# Variants of a nanobody against a peptidyl-prolyl cis-trans isomerase

The target is a peptidyl-prolyl cis-trans isomerase from Metakinetoplastina.

Target sequence: MRISERAFMDIAIGTKAPRRIVFKLFPRKCPSAVKNFIELCSGNVSTDTYESGNRDKLISESALPQLTYKNSTFHRVEKGYLIQGGDIVTGRGTEQLSIYGGTFSAPEEVRASVFDKPGLVGTASSSPNAHGSQFFILTAKEANHLNGTCICFGQVADGLDVVQEIEQVPIDPSGFPSLKVSIVDCGVLE

Starting nanobody, numbered sequentially along its chain: QWQLVESGGGLVQAGGSLRLSCTASGFTFSILTMGWYRQTAGNEREWVAFIRPNGNIYYADSVKGRFTISRDNAKNTVYLQMNSLKPEDTAVYYCAAYKITLGGNKEYWGQGTPVTVSS

The two are predicted to dock like this:
């Protein structure tokens, strides 16, 4: 077991005290997506991995976002469907970044992915070839239309009530929550 | 090619009613969030009401209790029933559609239909 199978996020909705979501991850099925998620949760991203993917773009290390989900947000809520977060660059759902630099491709992991129950966690991508830091947690009974596009790399093991509470936050037409939904802490569990 | 075609705007006395319609073509309508924005001169557009694919409905506080949004998926049409109209409701009303994707939203806008509420 070289890759941890469990991660957590402590979620603050507005000014409320944080509450925890625990994830069970699928490292054998989805090794690339799990490594990306785990390292963004831990904040212990290898600079060699990241720089090899972004060398020509990097002028200064101080200009990079912190490669961590900590202090990022759930920027979109779709009641009855999913909640979405993990834009570690802008917080608005406009950017994808991975521990590998830019986006990554894992076609075997896409082919292995099925979205057939609530609580599944997937890469939030509109292309089967470009996955990044953004992820969603499914709240619908199924989302089979995402098969062949997104990587299903985990599920909520504990804290589905927290997910449901996020789902109830009032939104604008784009799905942006009116109360800030923050990942105030995150990490790996043994 | 997609289209959003608004209708039902016009001039109405305060206390009166109007029903706006927006017919969408070139979409899978049932998966769209449909809604209405309005804009007064010199101000930014503000959302008024919207309805999600699952039927969840949202209103801005300024119109709650007076306006009713509904959709008819068989007719690819969203409606805004505006009752108890006030001069402050005078604006250009825009139909908006949002196609929700995991890579971001796509926004589609109608041309707008003017509504004038006279005192």
């Amino acid at each position: 077991m070289r890759i941890s199978e469990r991660a957590f996020m402590d979620i603050a909705i507005g000014t409320k005290a944080p509450r925890r979501i625990v994830f069970k991850l699928f490292p054998r099925k989805c090794p690339s997506a799990v490594k990306n998620f785990i390292e963004l949760c831990s904040g212990n991203v290898s600079t060699d991995t990241y720089e090899s993917g972004n060398r020509d773009k990097l002028i200064s290390e101080s200009a990079l976002p912190q490669l961590t989900y900590k202090n990022s947000t759930f920027h979109r809520v779709e009641k009855g469907y999913l909640i979405q977060g993990g834009d570690i660059v802008t917080g608005r759902g406009t950017e994808q970044l991975s521990i590998y630099g830019g986006t990554f491709s894992a076609p075997e992991e896409v082919r292995a992915s099925v979205f057939d129950k609530p609580g599944l966690v997937g890469t939030a991508s509109s292309s089967p070839n470009a996955h990044g830091s953004q992820f969603f947690i499914l709240t619908a009974k199924e989302a089979n239309h995402l098969n062949g596009t997104c990587i299903c790399f985990g599920q909520v093991a504990d804290g589905l009530d927290v997910v449901q509470e996020i789902e109830q936050v009032p939104i604008d037409p784009s799905g942006f929550p009116s109360l800030k939904v923050s990942i105030v802490d995150c990490g790996v569990l043994e | 090619q997609w289209q959003l075609v608004e209708s039902g705007g016009g001039l109405v006395q305060a206390g009166g009613s109007l029903r706006l319609s927006c017919t969408a073509s070139g979409f899978t309508f049932s998966i769209l969030t449909m809604g209405w924005y309005r804009q007064t001169a010199g101000n930014e557009r503000e959302w008024v009401a919207f309805i999600r694919p699952n039927g969840n409905i949202y209103y801005a506080d300024s119109v709650k209790g007076r306006f009713t949004i509904s959709r008819d998926n068989a007719k690819n049409t969203v409606y805004l029933q505006m009752n108890s109209l006030k001069p402050e409701d005078t604006a250009v009303y825009y139909c908006a559609a949002y196609k929700i994707t995991l890579g971001g939203n796509k926004e589609y806008w109608g041309q707008g239909t003017p509504v004038t509420v006279s005192s």

All structures and binding effects described here are predicted by computation, not measured.

1. The first round makes two edits to the starting binder, which is the initial baseline: Y58F in CDR2 and I100M in CDR3. Y58 rests against target I171, and I100 against target R76. The predicted outcome for binding is a decline, and the baseline stands. The variant has no reliable pose, so the cost could lie in the missing hydroxyl, the more flexible methionine or both.

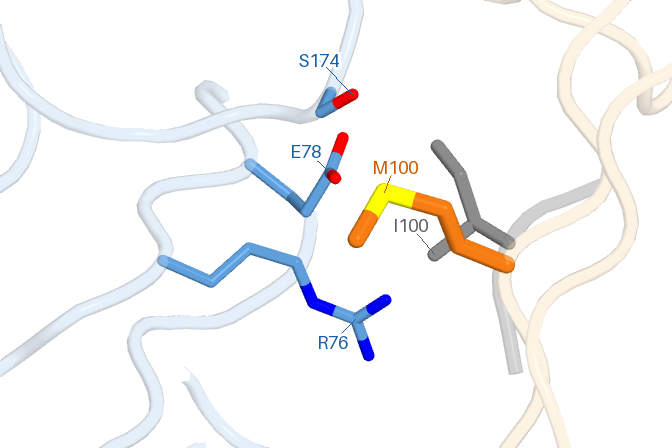
I100M, overlaid on the earlier pose near target R76, E78 and S174, with the old side chain gray, the new one orange and target residues blue. Only one of the repeated predictions is pictured each time, with dashes for its possible hydrogen bonds; a bond that most other predictions lack is treated as absent in the text.

2. Y98H and K99E alter CDR3, where Y98 lies against target P173 and K99 has no lasting contact. Against the baseline, the pair is predicted to win on binding, and both edits are carried forward. H98 still meets P173, and E99 remains free of the target. Binder N105 and E107 gain hydrogen bonds to target S174, while binder R52 loses one to the P173 backbone. The smaller ring may let the loop settle differently, although this round cannot separate the edits.

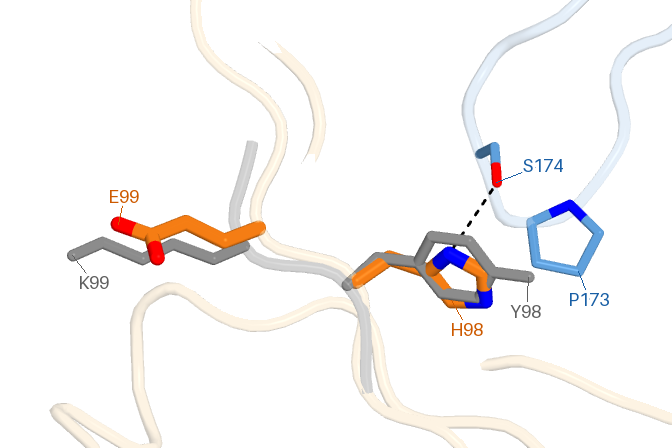
Y98H and K99E near target P173 and S174, with the old binder overlaid on the new pose.

3. R52T replaces the CDR2 arginine that forms a salt bridge with target E78, and G104V enlarges a CDR3 glycine that grazes target G93. Of the baseline and this variant, the better predicted binder is the baseline, by far. No dependable pose emerges. Threonine cannot supply the charge pair, and valine may strain the loop, so either could be responsible.

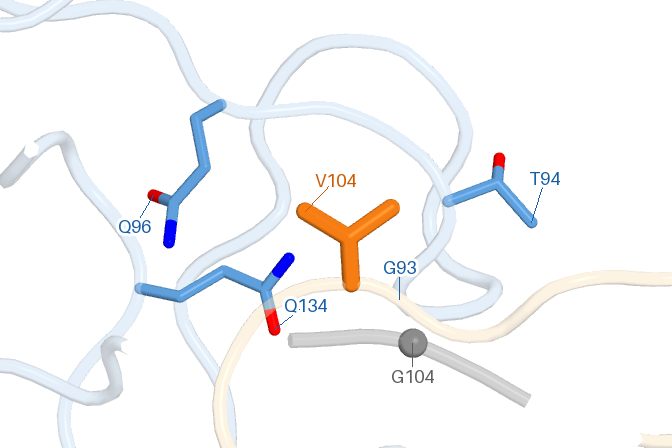
G104V near target G93, T94, Q96 and Q134.

4. N54G changes a CDR2 residue with no steady contact in the baseline, while I100L reshapes a side chain lying against target R76 and S174. Versus the baseline, the variant is expected to be a much weaker binder, and it is set aside. Its placement is uncertain. Glycine may loosen CDR2, or leucine's different branching may fit the surface poorly.

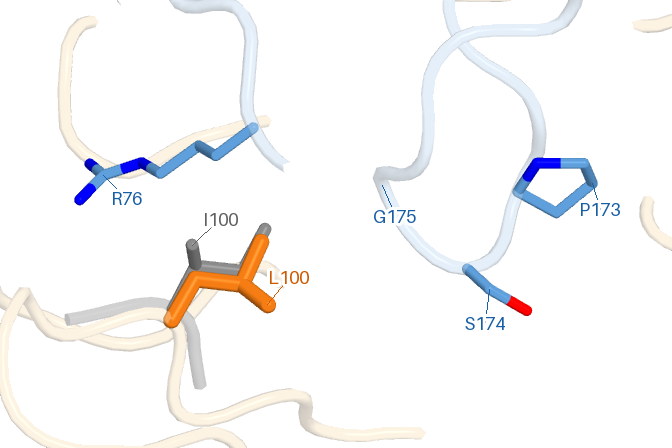
I100L near target R76, P173, S174 and G175.

5. G104S and N105S put two serines into CDR3, where G104 brushes target G93 and N105 hydrogen-bonds to target S174. Applied to this binder, the edits are predicted to be roughly neutral for binding, and neither is kept. Neither serine holds a steady contact, which suggests that the N105 hydrogen bond contributes little.

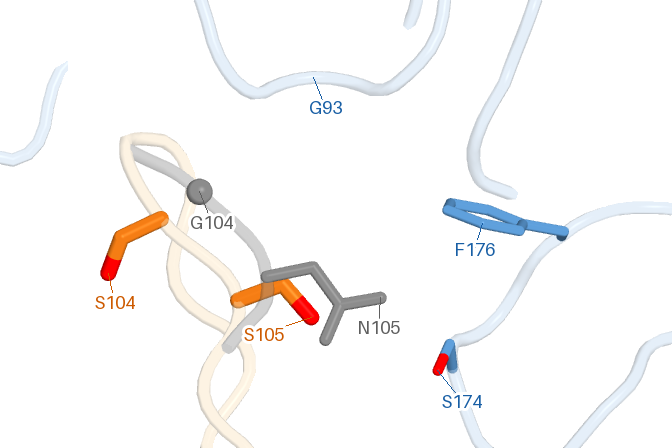
G104S and N105S near target G93, S174 and F176.

6. A single edit, R52Y, replaces the binder's salt-bridge partner for target E78. The computed outcome for binding is a large decline, so R52 stays. The variant cannot be placed with confidence. With the edit isolated, the likely explanation is that E78 favors a long, positively charged partner, which neither tyrosine nor the earlier threonine provides.

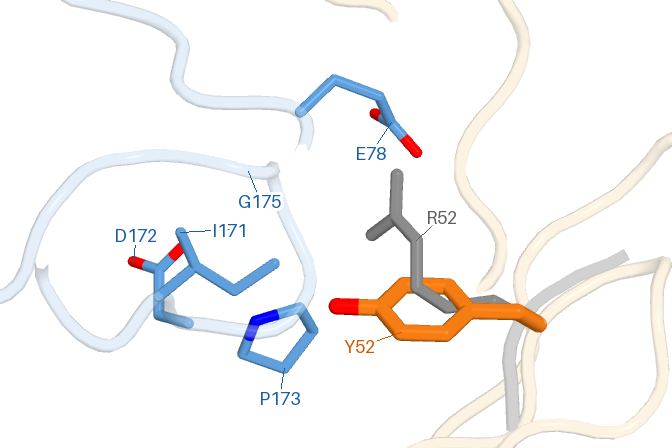
R52Y, overlaid on the earlier pose near target E78, I171, D172 and P173.

7. E107V exchanges a CDR3 glutamate, hydrogen-bonded to target S174, for a small nonpolar residue. Against the baseline, it wins on predicted binding and is carried forward. V107 only skims S174, and binder N105 also loses a hydrogen bond to that serine. The contacts do not explain the gain, though drawing a charged glutamate away from water may have cost more than its bond returned.

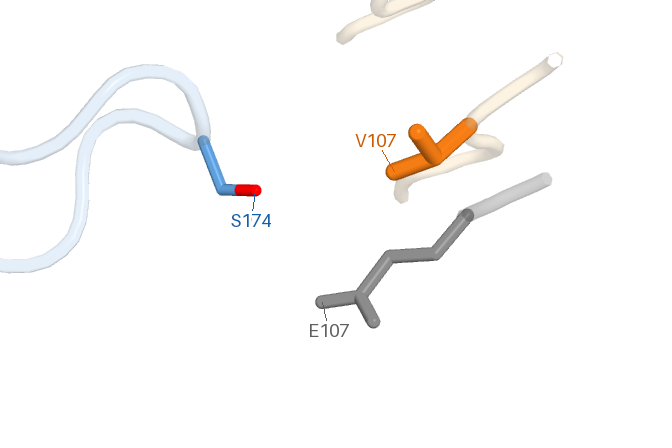
E107V beside target S174.

8. H98Y restores tyrosine where the binder's histidine now rests on target P173 and hydrogen-bonds to S174. Alongside it, G103A alters a CDR3 glycine in faint contact with target G93 and S126. Of the two designs, the better modelled binder is the baseline. Y98 lies against both P173 and S174 but lacks the hydrogen bond, while A103 keeps the same faint contacts. A preference for histidine agrees with round 2, but alanine may share the blame.

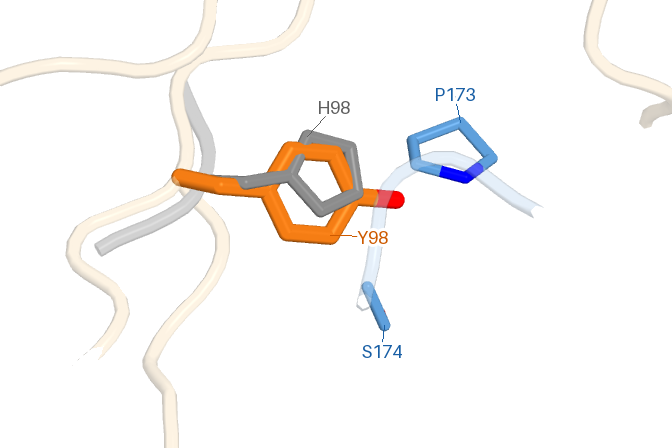
H98Y beside target P173 and S174.

9. H98L alone replaces the same histidine, with its contact to target P173 and its hydrogen bond to S174. Versus the baseline, the variant is predicted to be a far weaker binder, and H98 is retained. No trustworthy pose is found. Nonpolar bulk seems insufficient here, and the site may prefer a compact, polar ring.

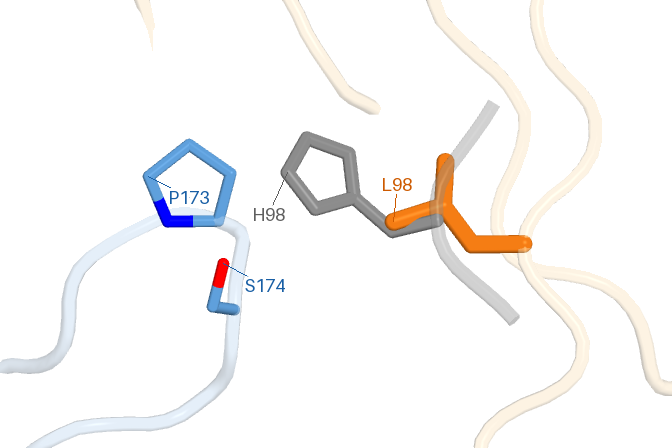
H98L beside target P173 and S174.

10. F50N and I100Q turn two hydrophobic binder residues into amides. F50, in CDR2, covers target I171, D172 and P173, while I100 meets target R76 and S174. Together the edits are predicted to be severely detrimental to binding, and both are dropped. The pose is unresolved. Loss of nonpolar packing is a plausible cause, but the share of each site is unknown.

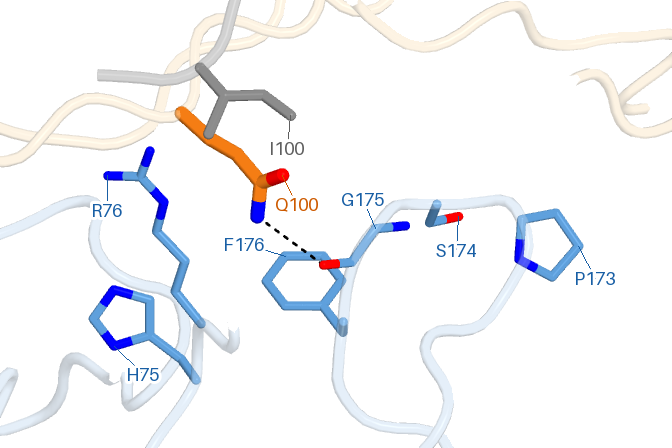
I100Q near target H75, R76, P173, S174 and F176.

11. E99K returns lysine to a binder position that has no stable contact with the target. The predicted outcome for binding is essentially no change, and the baseline keeps E99. Lysine finds no partner either. This indifference to charge suggests that Y98H supplied the gain in round 2.

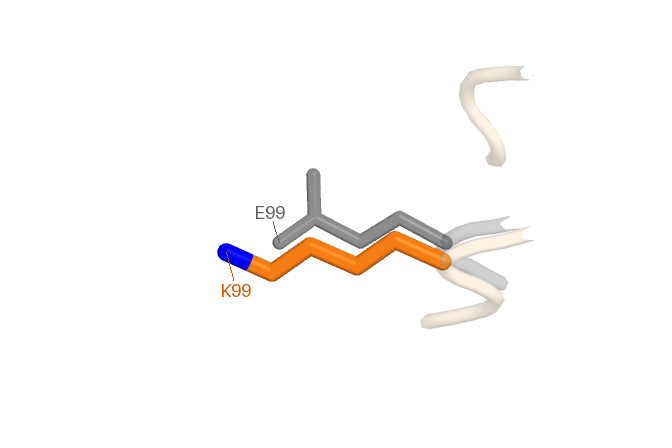
E99K, with no target residue close enough to be drawn.

12. N105V replaces a binder asparagine that, in the current baseline, hydrogen-bonds to the backbone of target S174. Against that baseline, the edit is expected to win on binding, and it is carried forward. V105 sits against S174, and binder H98 loses its hydrogen bond to that residue. Close packing appears to serve better here than polar bonding, and the value of H98 probably goes beyond its hydrogen bond.

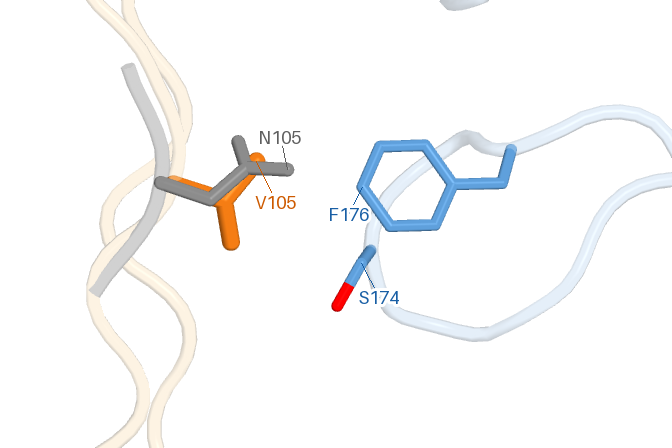
N105V near target S174 and F176.

13. T33I enlarges a CDR1 residue touching target P173, and V105S replaces the valine resting on target S174. Between the baseline and this variant, the better predicted binder is the baseline, by a wide margin. There is no reliable pose to inspect. Serine probably gives up the valine's packing, but it was tolerated in place of asparagine in round 5, so crowding by I33 may also contribute.

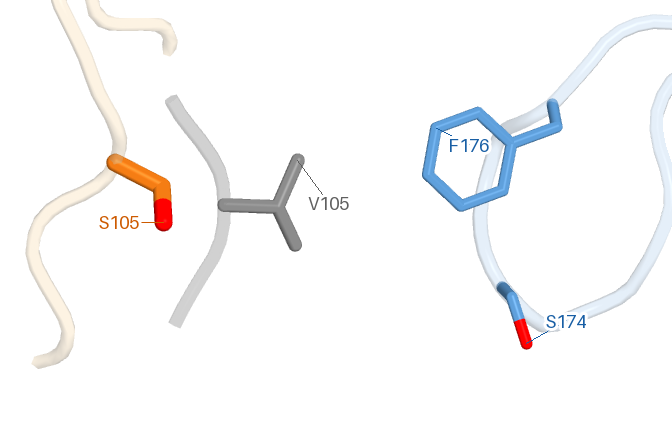
V105S near target S174 and F176.

14. H98Q removes the binder ring lying on target P173, while T101W enlarges a CDR3 residue that only grazes target R76 and Q84. Versus the baseline, the variant is computed to be much the weaker binder, and it is not kept. The pose changes, leaving Q98 without a steady contact. W101 nestles among target L82, Q84, A124, S125, F136, L146 and C150. Its backbone hydrogen-bonds to Q84, and it also bonds to the backbone of S125. Tryptophan may be taking over the pocket otherwise used by binder L102, at the expense of the wider interface, although losing H98 could also explain the result.

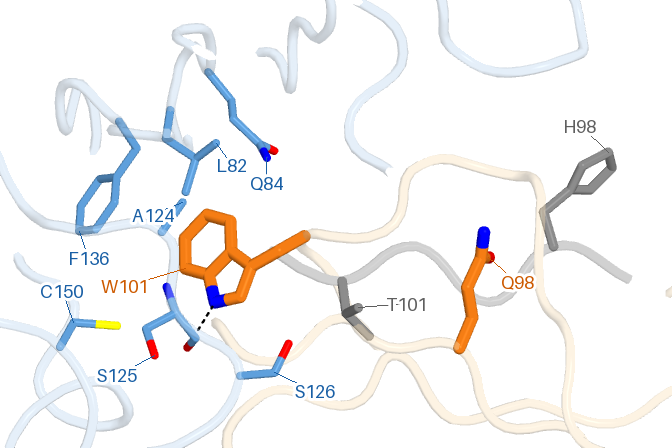
T101W and H98Q, with target L82, Q84, A124, S125, F136 and C150.

15. I100S shortens the binder side chain that lies against target R76 and S174. Applied alone, the edit is predicted to be detrimental to binding, and the baseline holds. S100 makes only glancing contact with target R76, E78 and S174, suggesting that isoleucine's bulk is needed to fill this space.

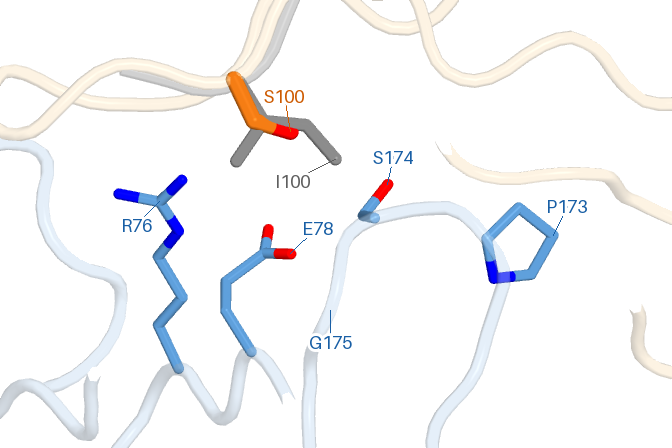
I100S near target R76, E78, P173 and S174.

The best design of the series is the baseline set in round 12. It carries Y98H, K99E, N105V and E107V, ranks far above the start in predicted binding, and has a confidently modelled interface.

Final sequence: QWQLVESGGGLVQAGGSLRLSCTASGFTFSILTMGWYRQTAGNEREWVAFIRPNGNIYYADSVKGRFTISRDNAKNTVYLQMNSLKPEDTAVYYCAAHEITLGGVKVYWGQGTPVTVSS

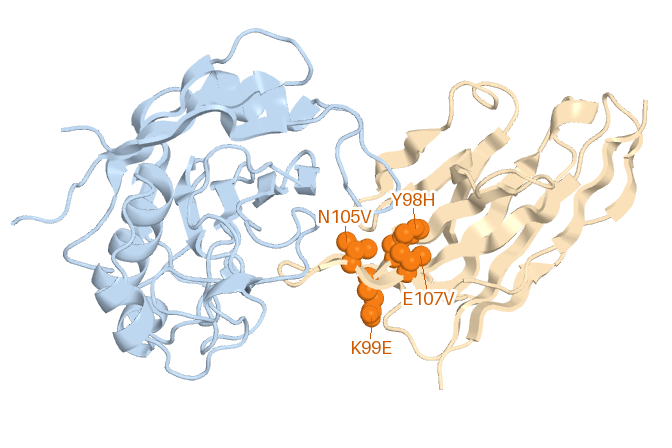
The whole final complex, with the target pale blue, the binder pale orange and the side chains that differ from the start as orange spheres.

The predictions favor a binder that closely surrounds the target loop from I171 to S174. Binder T33, Y37, W47, F50 and H98 form a largely aromatic cradle for target P173, while binder F50 and Y58 cover target I171. Histidine is the best residue tried at position 98. Near target S174, branched nonpolar side chains are preferred: isoleucine at binder position 100 and valine at 105 and 107, even where valine sacrifices a hydrogen bond.

Beyond that loop, the models favor arginine at binder position 52 to pair with target E78, despite the like charge of target R76 nearby. Binder L102, never varied, occupies the hydrophobic pocket of target A124, F136 and L146, and its backbone bonds to target Q84. Binder position 99 accepts either charge.

The predictions argue most directly against removing the charge at 52, placing leucine at 98 or shrinking 100. Paired edits also cast doubt on a polar residue at 50 and on added bulk at 33 or 101. Many new contacts at one residue need not make a better design when the pose shifts around them.